The target was a TfoX N-terminal domain-containing protein from Chloroflexota.

Target sequence: MPEMPKFTKSSAEVVERFRAALDRHAAPDLVLKPMFGYQCAWINGNMATGLFADEWWVRVSEPDRDALLALPGAHPFEPMPGRSMGRYVVLPPDVAAGTADLDAWLTKAFEFTRSMPPKVK

Starting antibody Fv, numbered sequentially along each chain: VH: QVQLQESGPGLVKPSETLSLTCTVSGGIGSSSIFSWIRQPPGKGLEWIGYISVDIPPDYNPSLKSRVTISVDTAKNQFSLNLNSVTAADTAVYYCARIQRVILKSYPYTVVLDVWGQGTPVTVSS VL: DIVMTQSPLSLPVTPGEPASMSCRSSQSLVRSDGYSYLDWYLQKPGQSPQLLIYLASNRFSGVSDRFSGSGSGTNFTLKISRVEAEDVGVYYCMQVAKFPYTFGPGTKVDIK

Folding the sequences together gives this model.
């Protein structure tokens, strides 16, 4: 048997949905740049939304984080085990699949990220 | 095959800064995560912290006030600075690669799958 | 911080016979997926540590099937079914369930 998997790629389907969503939200300040080898959208040096394997996370304000975490299927984003990243939340699967308010959550993520101080690269 | 090699001075005076470098064969990419671990003489292992190109470093709270880990992708190196050292900081210092293991479904784990040979550091007057 | 303990701290062994050692954690290492986030490393004399077992029971690539890990929650066991001279060294458990990640104090395995 081969070694344990070292890295699981996002499926082509979820990458296509992610790219299509970024096209719908296209703006001069929105930059696609990988994070941990996964697709990630940045605004002024701050991460706004991205993929981690087949999961789709967003960075939102504290009130929006609390609202999103109250939905079934949402959970905190932890790129390193046992270390939650503050305002980062993995979307419920039905939201990520575009069967619910995906674009509304992405708008909240981009508005929040735009409100943040720019970061040096 | 990735190989890691620590380098730096073996002797550091108390109150000064310990500075070590880890050179990574095979390069440092956007998905790479590296760690420092130390082992005082005759004692066990202590995890110091990690760094990647993409996210800020994170440190063991016991050392956070004194430690900085940084990465230089152009030189394929990452480094450790530990300020205000005392005899308690005498140890063998290891660099290691953190490898993410992503199971079929979320969540995932990490392991230290590649280690350097270790470099001894003595803190003494 | 999660405190890891190991017993025995010293384990004399006879080649050809089985050996067993324990690791305990101060908090559960089970995450929401039901896995226990506990790894085992071996540090042979004069060498750097090497990974043996991850997620309590999974052998890393190239590790002999003489090694097996078991346990869940807060209690874990590493077994060697037939000890060989090359198994001498210090065995560390490490938790990666909760930041900061921590090691146990080690079990030193020596030939009698």
């Amino acid at each position: 048997m081969p070694e344990m998997p070292k890295f699981t790629k996002s499926s082509a389907e979820v990458v296509e949905r992610f790219r299509a969503a970024l096209d719908r939200h296209a703006a001069p300040d929105l930059v696609l740049k990988p994070m941990f080898g996964y697709q990630c959208a940045w605004i002024n040096g701050n991460m706004a939304t991205g993929l981690f394997a087949d999961e789709w996370w967003v960075r939102v304000s504290e009130p929006d984080r609390d609202a999103l975490l109250a939905l079934p299927g949402a959970h905190p984003f932890e790129p390193m085990p046992g270390r939650s990243m503050g305002r980062y939340v993995v979307l419920p699967p039905d939201v990520a699949a575009g069967t619910a308010d995906l674009d509304a959550w992405l708008t909240k993520a981009f508005e929040f990220t735009r409100s943040m101080p720019p970061k040096v690269k | 095959q990735v190989q890691l090699q620590e380098s730096g001075p073996g002797l550091v005076k108390p109150s000064e800064t310990l500075s070590l470098t880890c050179t990574v064969s095979g390069g440092i990419g956007s998905s790479s995560i590296f760690s420092w671990i130390r082992q005082p003489p005759g004692k066990g292992l202590e995890w110091i912290g990690y760094i990647s190109v993409d996210i800020p470093p994170d440190y063991n709270p016991s050392l956070k006030s004194r430690v900085t880990i940084s990465v230089d992708t152009a030189k394929n190196q990452f480094s450790l600075n530990l300020n205000s050292v005392t005899a308690a900081d005498t140890a063998v210092y290891y660099c290691a690669r953190i490898q993410r293991v992503i199971l079929k479904s979320y969540p995932y784990t990490v392991v230290l799958d590649v280690w350097g040979q270790g470099t001894p550091v003595t803190v003494s007057s | 911080d999660i405190v890891m303990t190991q017993s025995p701290l010293s384990l004399p062994v006879t080649p050809g016979e089985p050996a067993s050692m324990s690791c305990r954690s101060s908090q559960s290492l089970v995450r929401s997926d039901g896995y226990s986030y506990l790894d085992w490393y071996l540090q042979k004399p004069g060498q750097s540590p090497q990974l043996l077992i991850y997620l309590a029971s999974n052998r890393f690539s190239g590790v002999s099937d003489r090694f097996s890990g078991s346990g869940s929650g807060t209690n874990f066991t590493l077994k060697i079914s037939r000890v060989e001279a090359e198994d001498v060294g210090v065995y560390y458990c490490m938790q990666v369930a909760k930041f900061p990640y921590t090691f146990g104090p080690g079990t030193k395995v020596d030939i009698k």

All structures, and every judgment of whether binding rose, fell or held, were computed rather than measured.

In the heavy Arg100Tyr/Ile102Pro and light Arg31Tyr variant, the binder's predicted hold on the target was weaker than at the start. Heavy Tyr100 gave up a hydrogen bond to the target's Phe36 backbone but reached its Phe7, Phe52 and Pro79, while heavy position 102 moved from target Thr8 to Pro5. Light Tyr31 exchanged a salt bridge with target Glu78 for a hydrogen bond to the Gly82 backbone. The lost charge pair or the rigid proline may have outweighed the added packing.

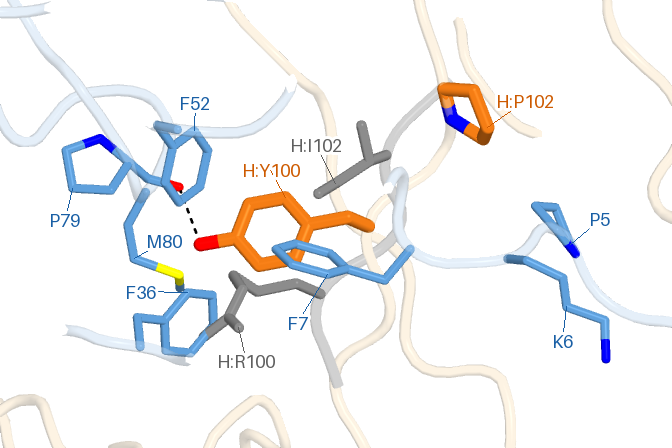
Heavy Arg100Tyr/Ile102Pro near target Pro5, Phe36, Phe52 and Pro79, with old side chains gray, new ones orange and target residues blue. The close-ups each come from a single predicted structure, whose polar contacts are dashed; some don't hold up in repeat predictions, and the text doesn't count them.

Carrying heavy Arg100Phe alone, the binder was predicted to bind better than the starting design, and it became the current lead. This CDR-H3 residue lost its hydrogen bond but kept packing against target Phe36 and added Phe52, Pro79 and Met80. Such a nonpolar patch probably suited an aromatic ring better than a charged side chain.

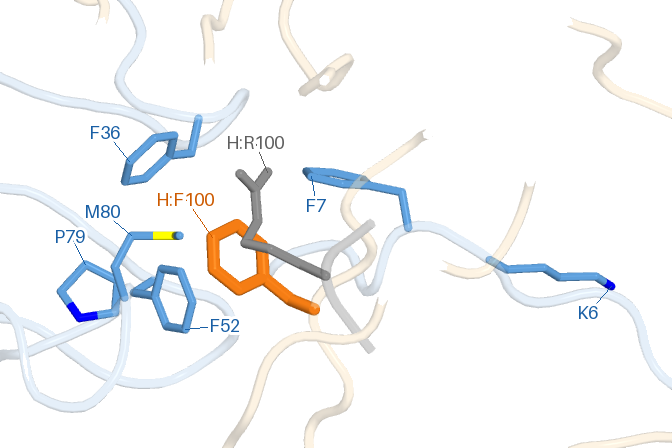
Heavy Arg100Phe among target Phe36, Phe52, Pro79 and Met80.

Here heavy Ile33Tyr with light Tyr37Phe sharply lowered predicted binding relative to the current lead. In CDR-H1, Tyr33 reached target Met80 as well as Phe36, and light Phe37 still lay against target Pro81. The whole binder shifted, however, and heavy Ser52 left target Phe36. The bulkier Tyr33 may have forced that move, though neither substitution was tested alone.

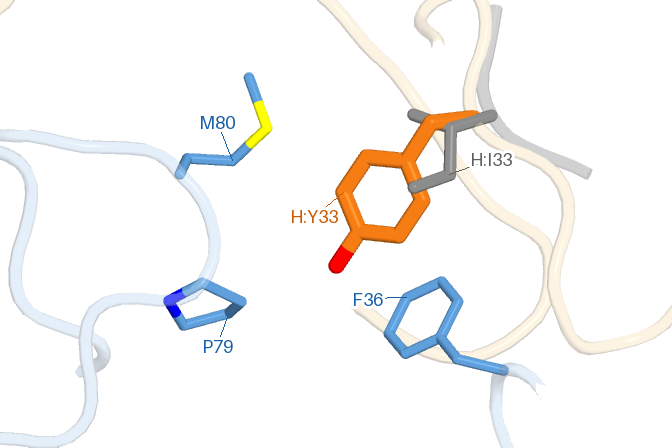
Heavy Ile33Tyr near target Phe36, Pro79 and Met80, with the old binder laid onto the new pose.

In the light Lys98Gln variant, the modelled hold on the target was essentially unchanged, and the current lead stayed. Both side chains at this CDR-L3 position only grazed target Gly82, so the charge seemed to contribute little.

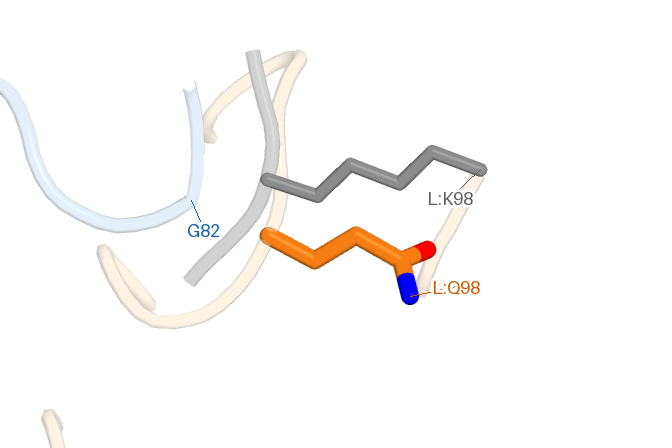
Light Lys98Gln beside target Gly82.

Carrying heavy Val110Ile and light Val96Leu, the binder improved in predicted binding and became the current lead. Heavy Ile110 rested on target Met80 and Pro81, as valine had, while light Leu96 brushed target Gly82 in addition to Pro81. Slightly larger nonpolar side chains may have filled the space around this loop better, even though heavy Phe100 and light Tyr101 lost their packing on target Met80.

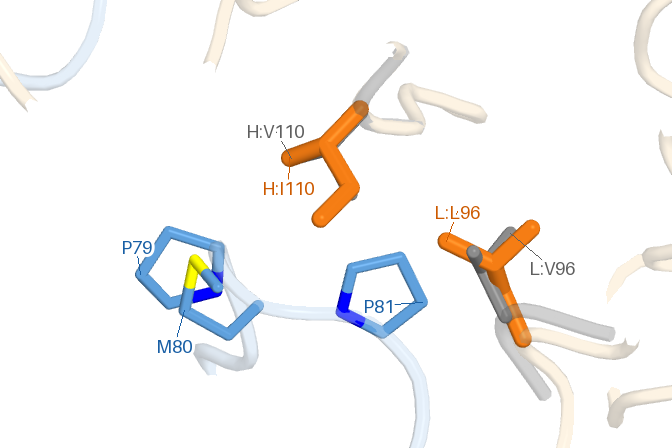
Heavy Val110Ile and light Val96Leu around target Pro79, Met80 and Pro81.

Here heavy Tyr50Trp/Ile98Pro lowered computed binding and was dropped. Trp50, in CDR-H2, kept the contact with target Met80 and added Arg83, whereas heavy Pro98 lost isoleucine's faint touch on Met80. Heavy Ser30 also lost a backbone hydrogen bond with target Gly37. Proline restricts the backbone and might have distorted CDR-H3, but the larger tryptophan could equally have been responsible.

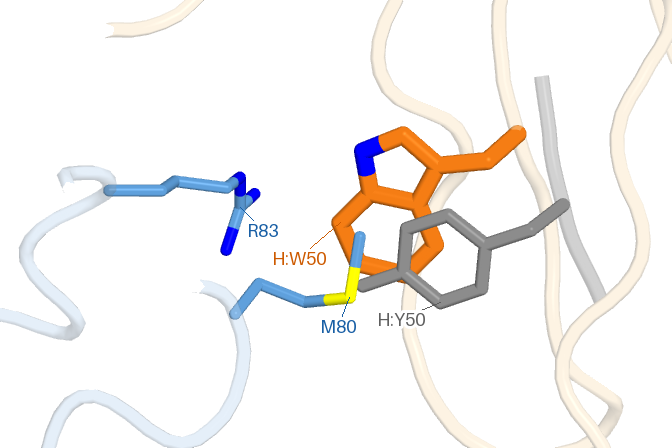
Heavy Tyr50Trp beside target Met80 and Arg83.

In the heavy Ile110Leu and light Arg31Tyr variant, the predicted hold was far weaker than the current lead's. Heavy Leu110 still met target Met80 and Pro81. Light Tyr31, in CDR-L1, hydrogen-bonded to target Glu78 but could not form arginine's salt bridge. That loss was a plausible cause, although leucine's different branching may also have mattered.

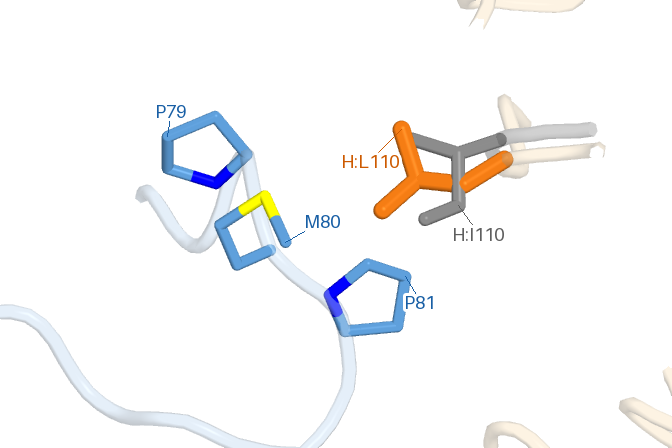
Heavy Ile110Leu against target Pro79, Met80 and Pro81.

Carrying heavy Ser105Phe/Asp113Asn and light Leu96Lys, the binder fell far below the current lead in modelled binding. Heavy Phe105 lost serine's contact with target Glu55, and heavy position 113 moved from target Pro5 to Met4. Light Lys96 only skimmed target Pro81, and placing a charge beside that nonpolar ring without an evident partner may have been costly.

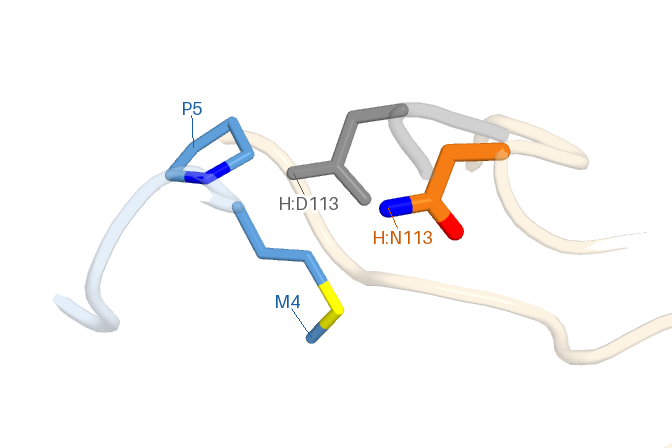
Heavy Asp113Asn near target Met4 and Pro5.

Here heavy Gln99Ala/Phe100Ile/Tyr108His lowered predicted binding, leaving the current lead in place. Within CDR-H3, Ala99 no longer reached target Pro5, and Ile100 kept target Phe36 and Phe52 but lost Pro79. Heavy His108 preserved tyrosine's packing on target Phe52 and Pro79 and added hydrogen bonds to the Glu78 and Pro79 backbone. The smaller side chains at heavy 99 and 100 probably cost more than those bonds returned.

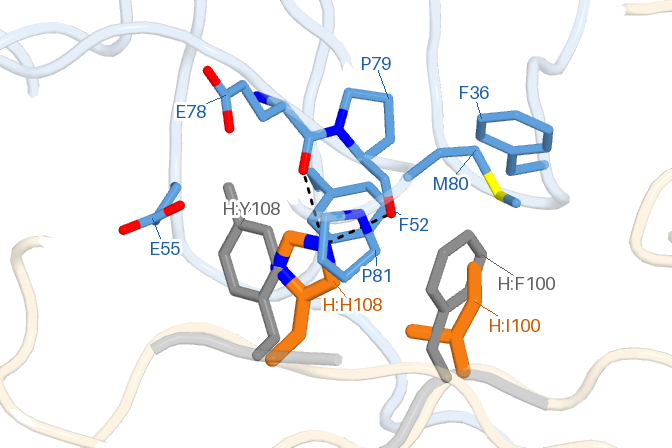
Heavy Phe100Ile/Tyr108His among target Phe36, Phe52, Glu78 and Pro79.

In the heavy Asp58Gln and light Arg31Val/Leu96Phe variant, the computed hold was much weaker, and the design was set aside. Heavy Gln58 replaced a salt bridge to target Arg83 with a hydrogen bond and packing. Light Val31 lost both the salt bridge to target Glu78 and the contact with Pro81, which light Phe96, like leucine, scarcely touched. Removing these charge pairs together was the likeliest explanation.

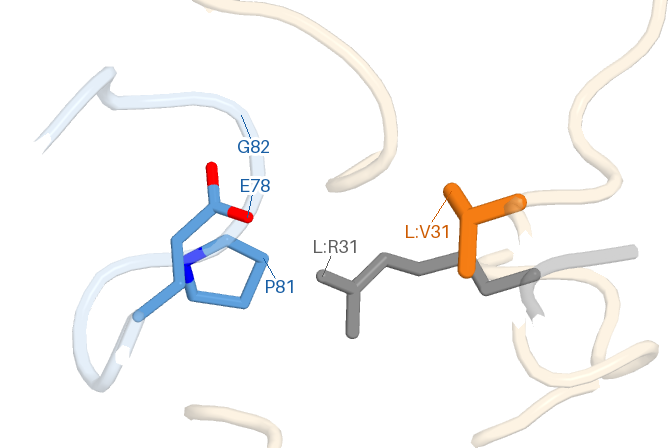
Light Arg31Val near target Glu78, Pro81 and Gly82.

Carrying heavy Gln99Trp/Pro107Gly/Tyr108His, the binder was predicted to bind better and took over as the current lead. Heavy Trp99 lay against target Lys6 and Phe7, where glutamine had met Pro5. Heavy His108 again hydrogen-bonded to the backbone of target Glu78 and Pro79. Heavy position 107 made no lasting contact before or after, although glycine may have let the loop settle differently. No single substitution could be credited.

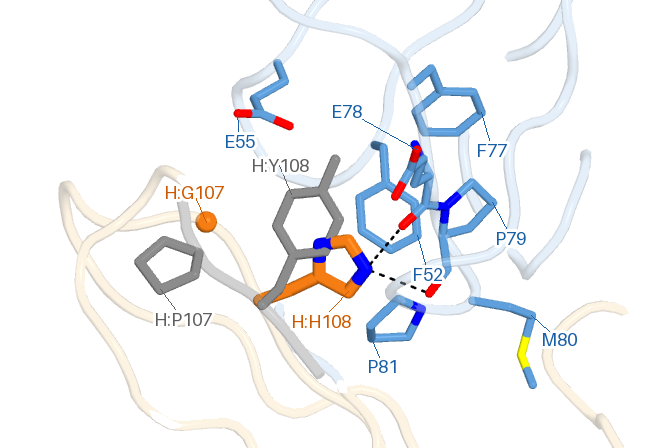
Heavy Pro107Gly/Tyr108His near target Phe52, Glu78 and Pro79.

Here heavy Ser31Ala/Val53Ile kept predicted binding about steady and was not carried forward. Heavy Ala31 sat against target Phe7 as serine had, suggesting that the hydroxyl was dispensable. Neither residue at heavy 53 engaged the target consistently.

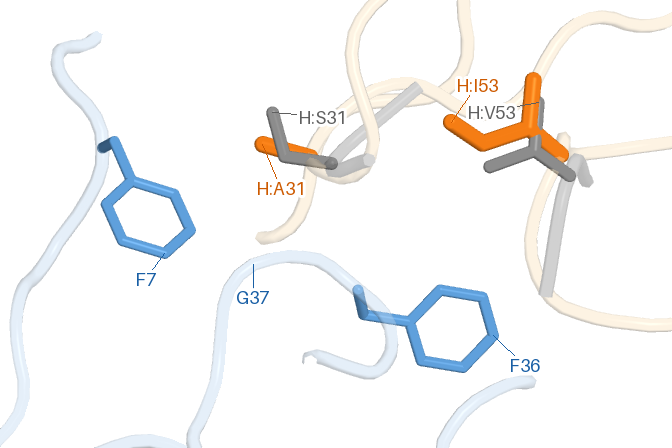
Heavy Ser31Ala/Val53Ile with target Phe7, Phe36 and Gly37.

In the heavy Ser30Asp/Ser31Ala/Tyr106Gly variant, the expected hold was about the same, so the current lead remained. Heavy Asp30 lost the backbone hydrogen bonds with target Phe36 and Gly37, while heavy Ala31 kept target Phe7. Heavy Gly106 grazed target Glu55, replacing a tyrosine that had no stable contact. The contacts did not explain why the lost bonds cost so little.

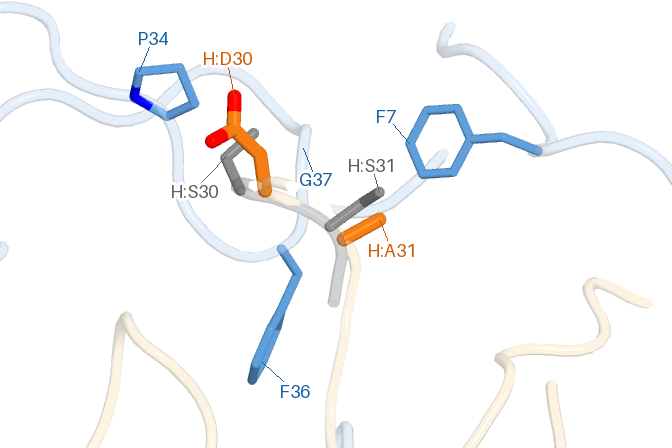
Heavy Ser30Asp/Ser31Ala near target Phe7, Pro34, Phe36 and Gly37.

Carrying heavy Ser30Asp alone, the binder was again roughly level in predicted binding and did not replace the current lead. The same hydrogen bonds gave way to glancing contact with target Phe36 and Gly37, suggesting that this part of CDR-H1 was tolerant.

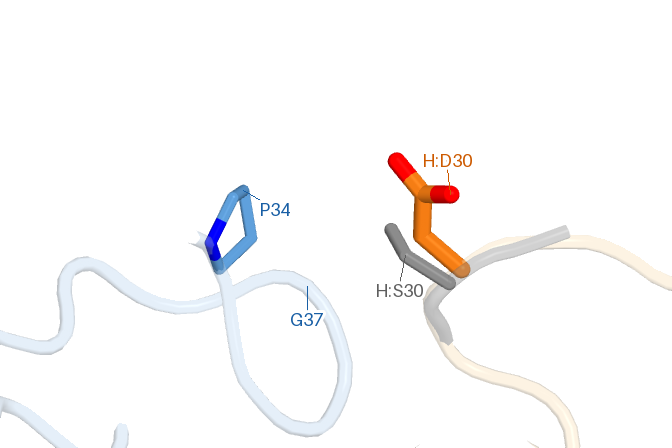
Heavy Ser30Asp beside target Pro34 and Gly37.

Here heavy His108Asn with light Tyr101Phe greatly lowered modelled binding relative to the current lead. Heavy Asn108 kept the hydrogen bonds to the target's Glu78 and Pro79 backbone but lost the ring's packing on Phe52 and Pro79. Light Phe101 did the reverse, keeping its packing on target Met80 and Pro81 but losing the hydrogen bond to the Pro81 backbone. One or both positions probably needed a ring and a polar group together.

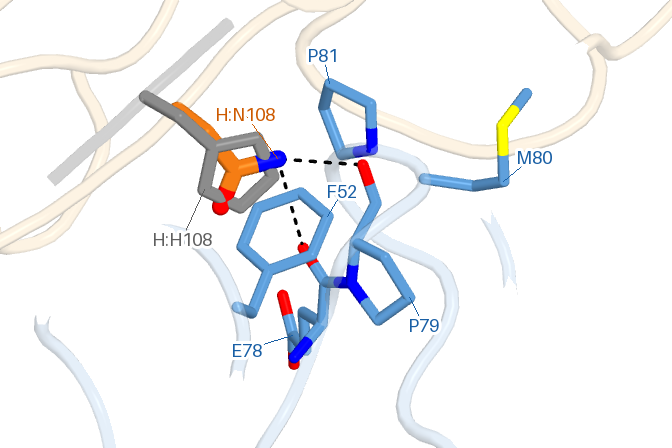
Heavy His108Asn among target Phe52, Glu78 and Pro79.

The best design combined heavy Gln99Trp/Arg100Phe/Pro107Gly/Tyr108His/Val110Ile with light Val96Leu, and it was predicted to bind far better than the start.

Final sequence: VH: QVQLQESGPGLVKPSETLSLTCTVSGGIGSSSIFSWIRQPPGKGLEWIGYISVDIPPDYNPSLKSRVTISVDTAKNQFSLNLNSVTAADTAVYYCARIWFVILKSYGHTIVLDVWGQGTPVTVSS VL: DIVMTQSPLSLPVTPGEPASMSCRSSQSLVRSDGYSYLDWYLQKPGQSPQLLIYLASNRFSGVSDRFSGSGSGTNFTLKISRVEAEDVGVYYCMQLAKFPYTFGPGTKVDIK

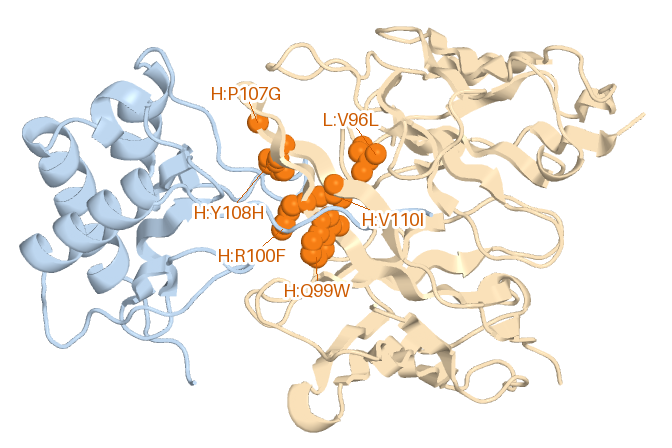
The final complex, with the target pale blue, the binder pale orange and side chains that differ from the start as orange spheres.

The predictions favored a binder that covered the target's Phe36, Phe52 and Pro79 to Pro81 loop with closely fitting nonpolar side chains. Phenylalanine at heavy 100 had the clearest support, as the only gain made by a lone substitution. Isoleucine at heavy 110 and leucine at light 96 helped as a pair. Tryptophan at heavy 99, glycine at 107 and histidine at 108 helped as a group.

Around that core, the favored designs paired light Arg31 with target Glu78 and heavy Asp58 with target Arg83. They also kept rings able to hydrogen-bond to the target backbone at heavy 108 and light 101. Heavy 30, 31, 53 and 106 and light 98 tolerated the substitutions tried.

The predictions argued against removing those salt bridges, losing the ring at heavy 108 or the hydroxyl at light 37 or 101, shrinking heavy 99 and 100, enlarging heavy 33 or 50, charging light 96, or placing proline at heavy 98 or 102. Each warning came from a design with several substitutions, so none was established individually.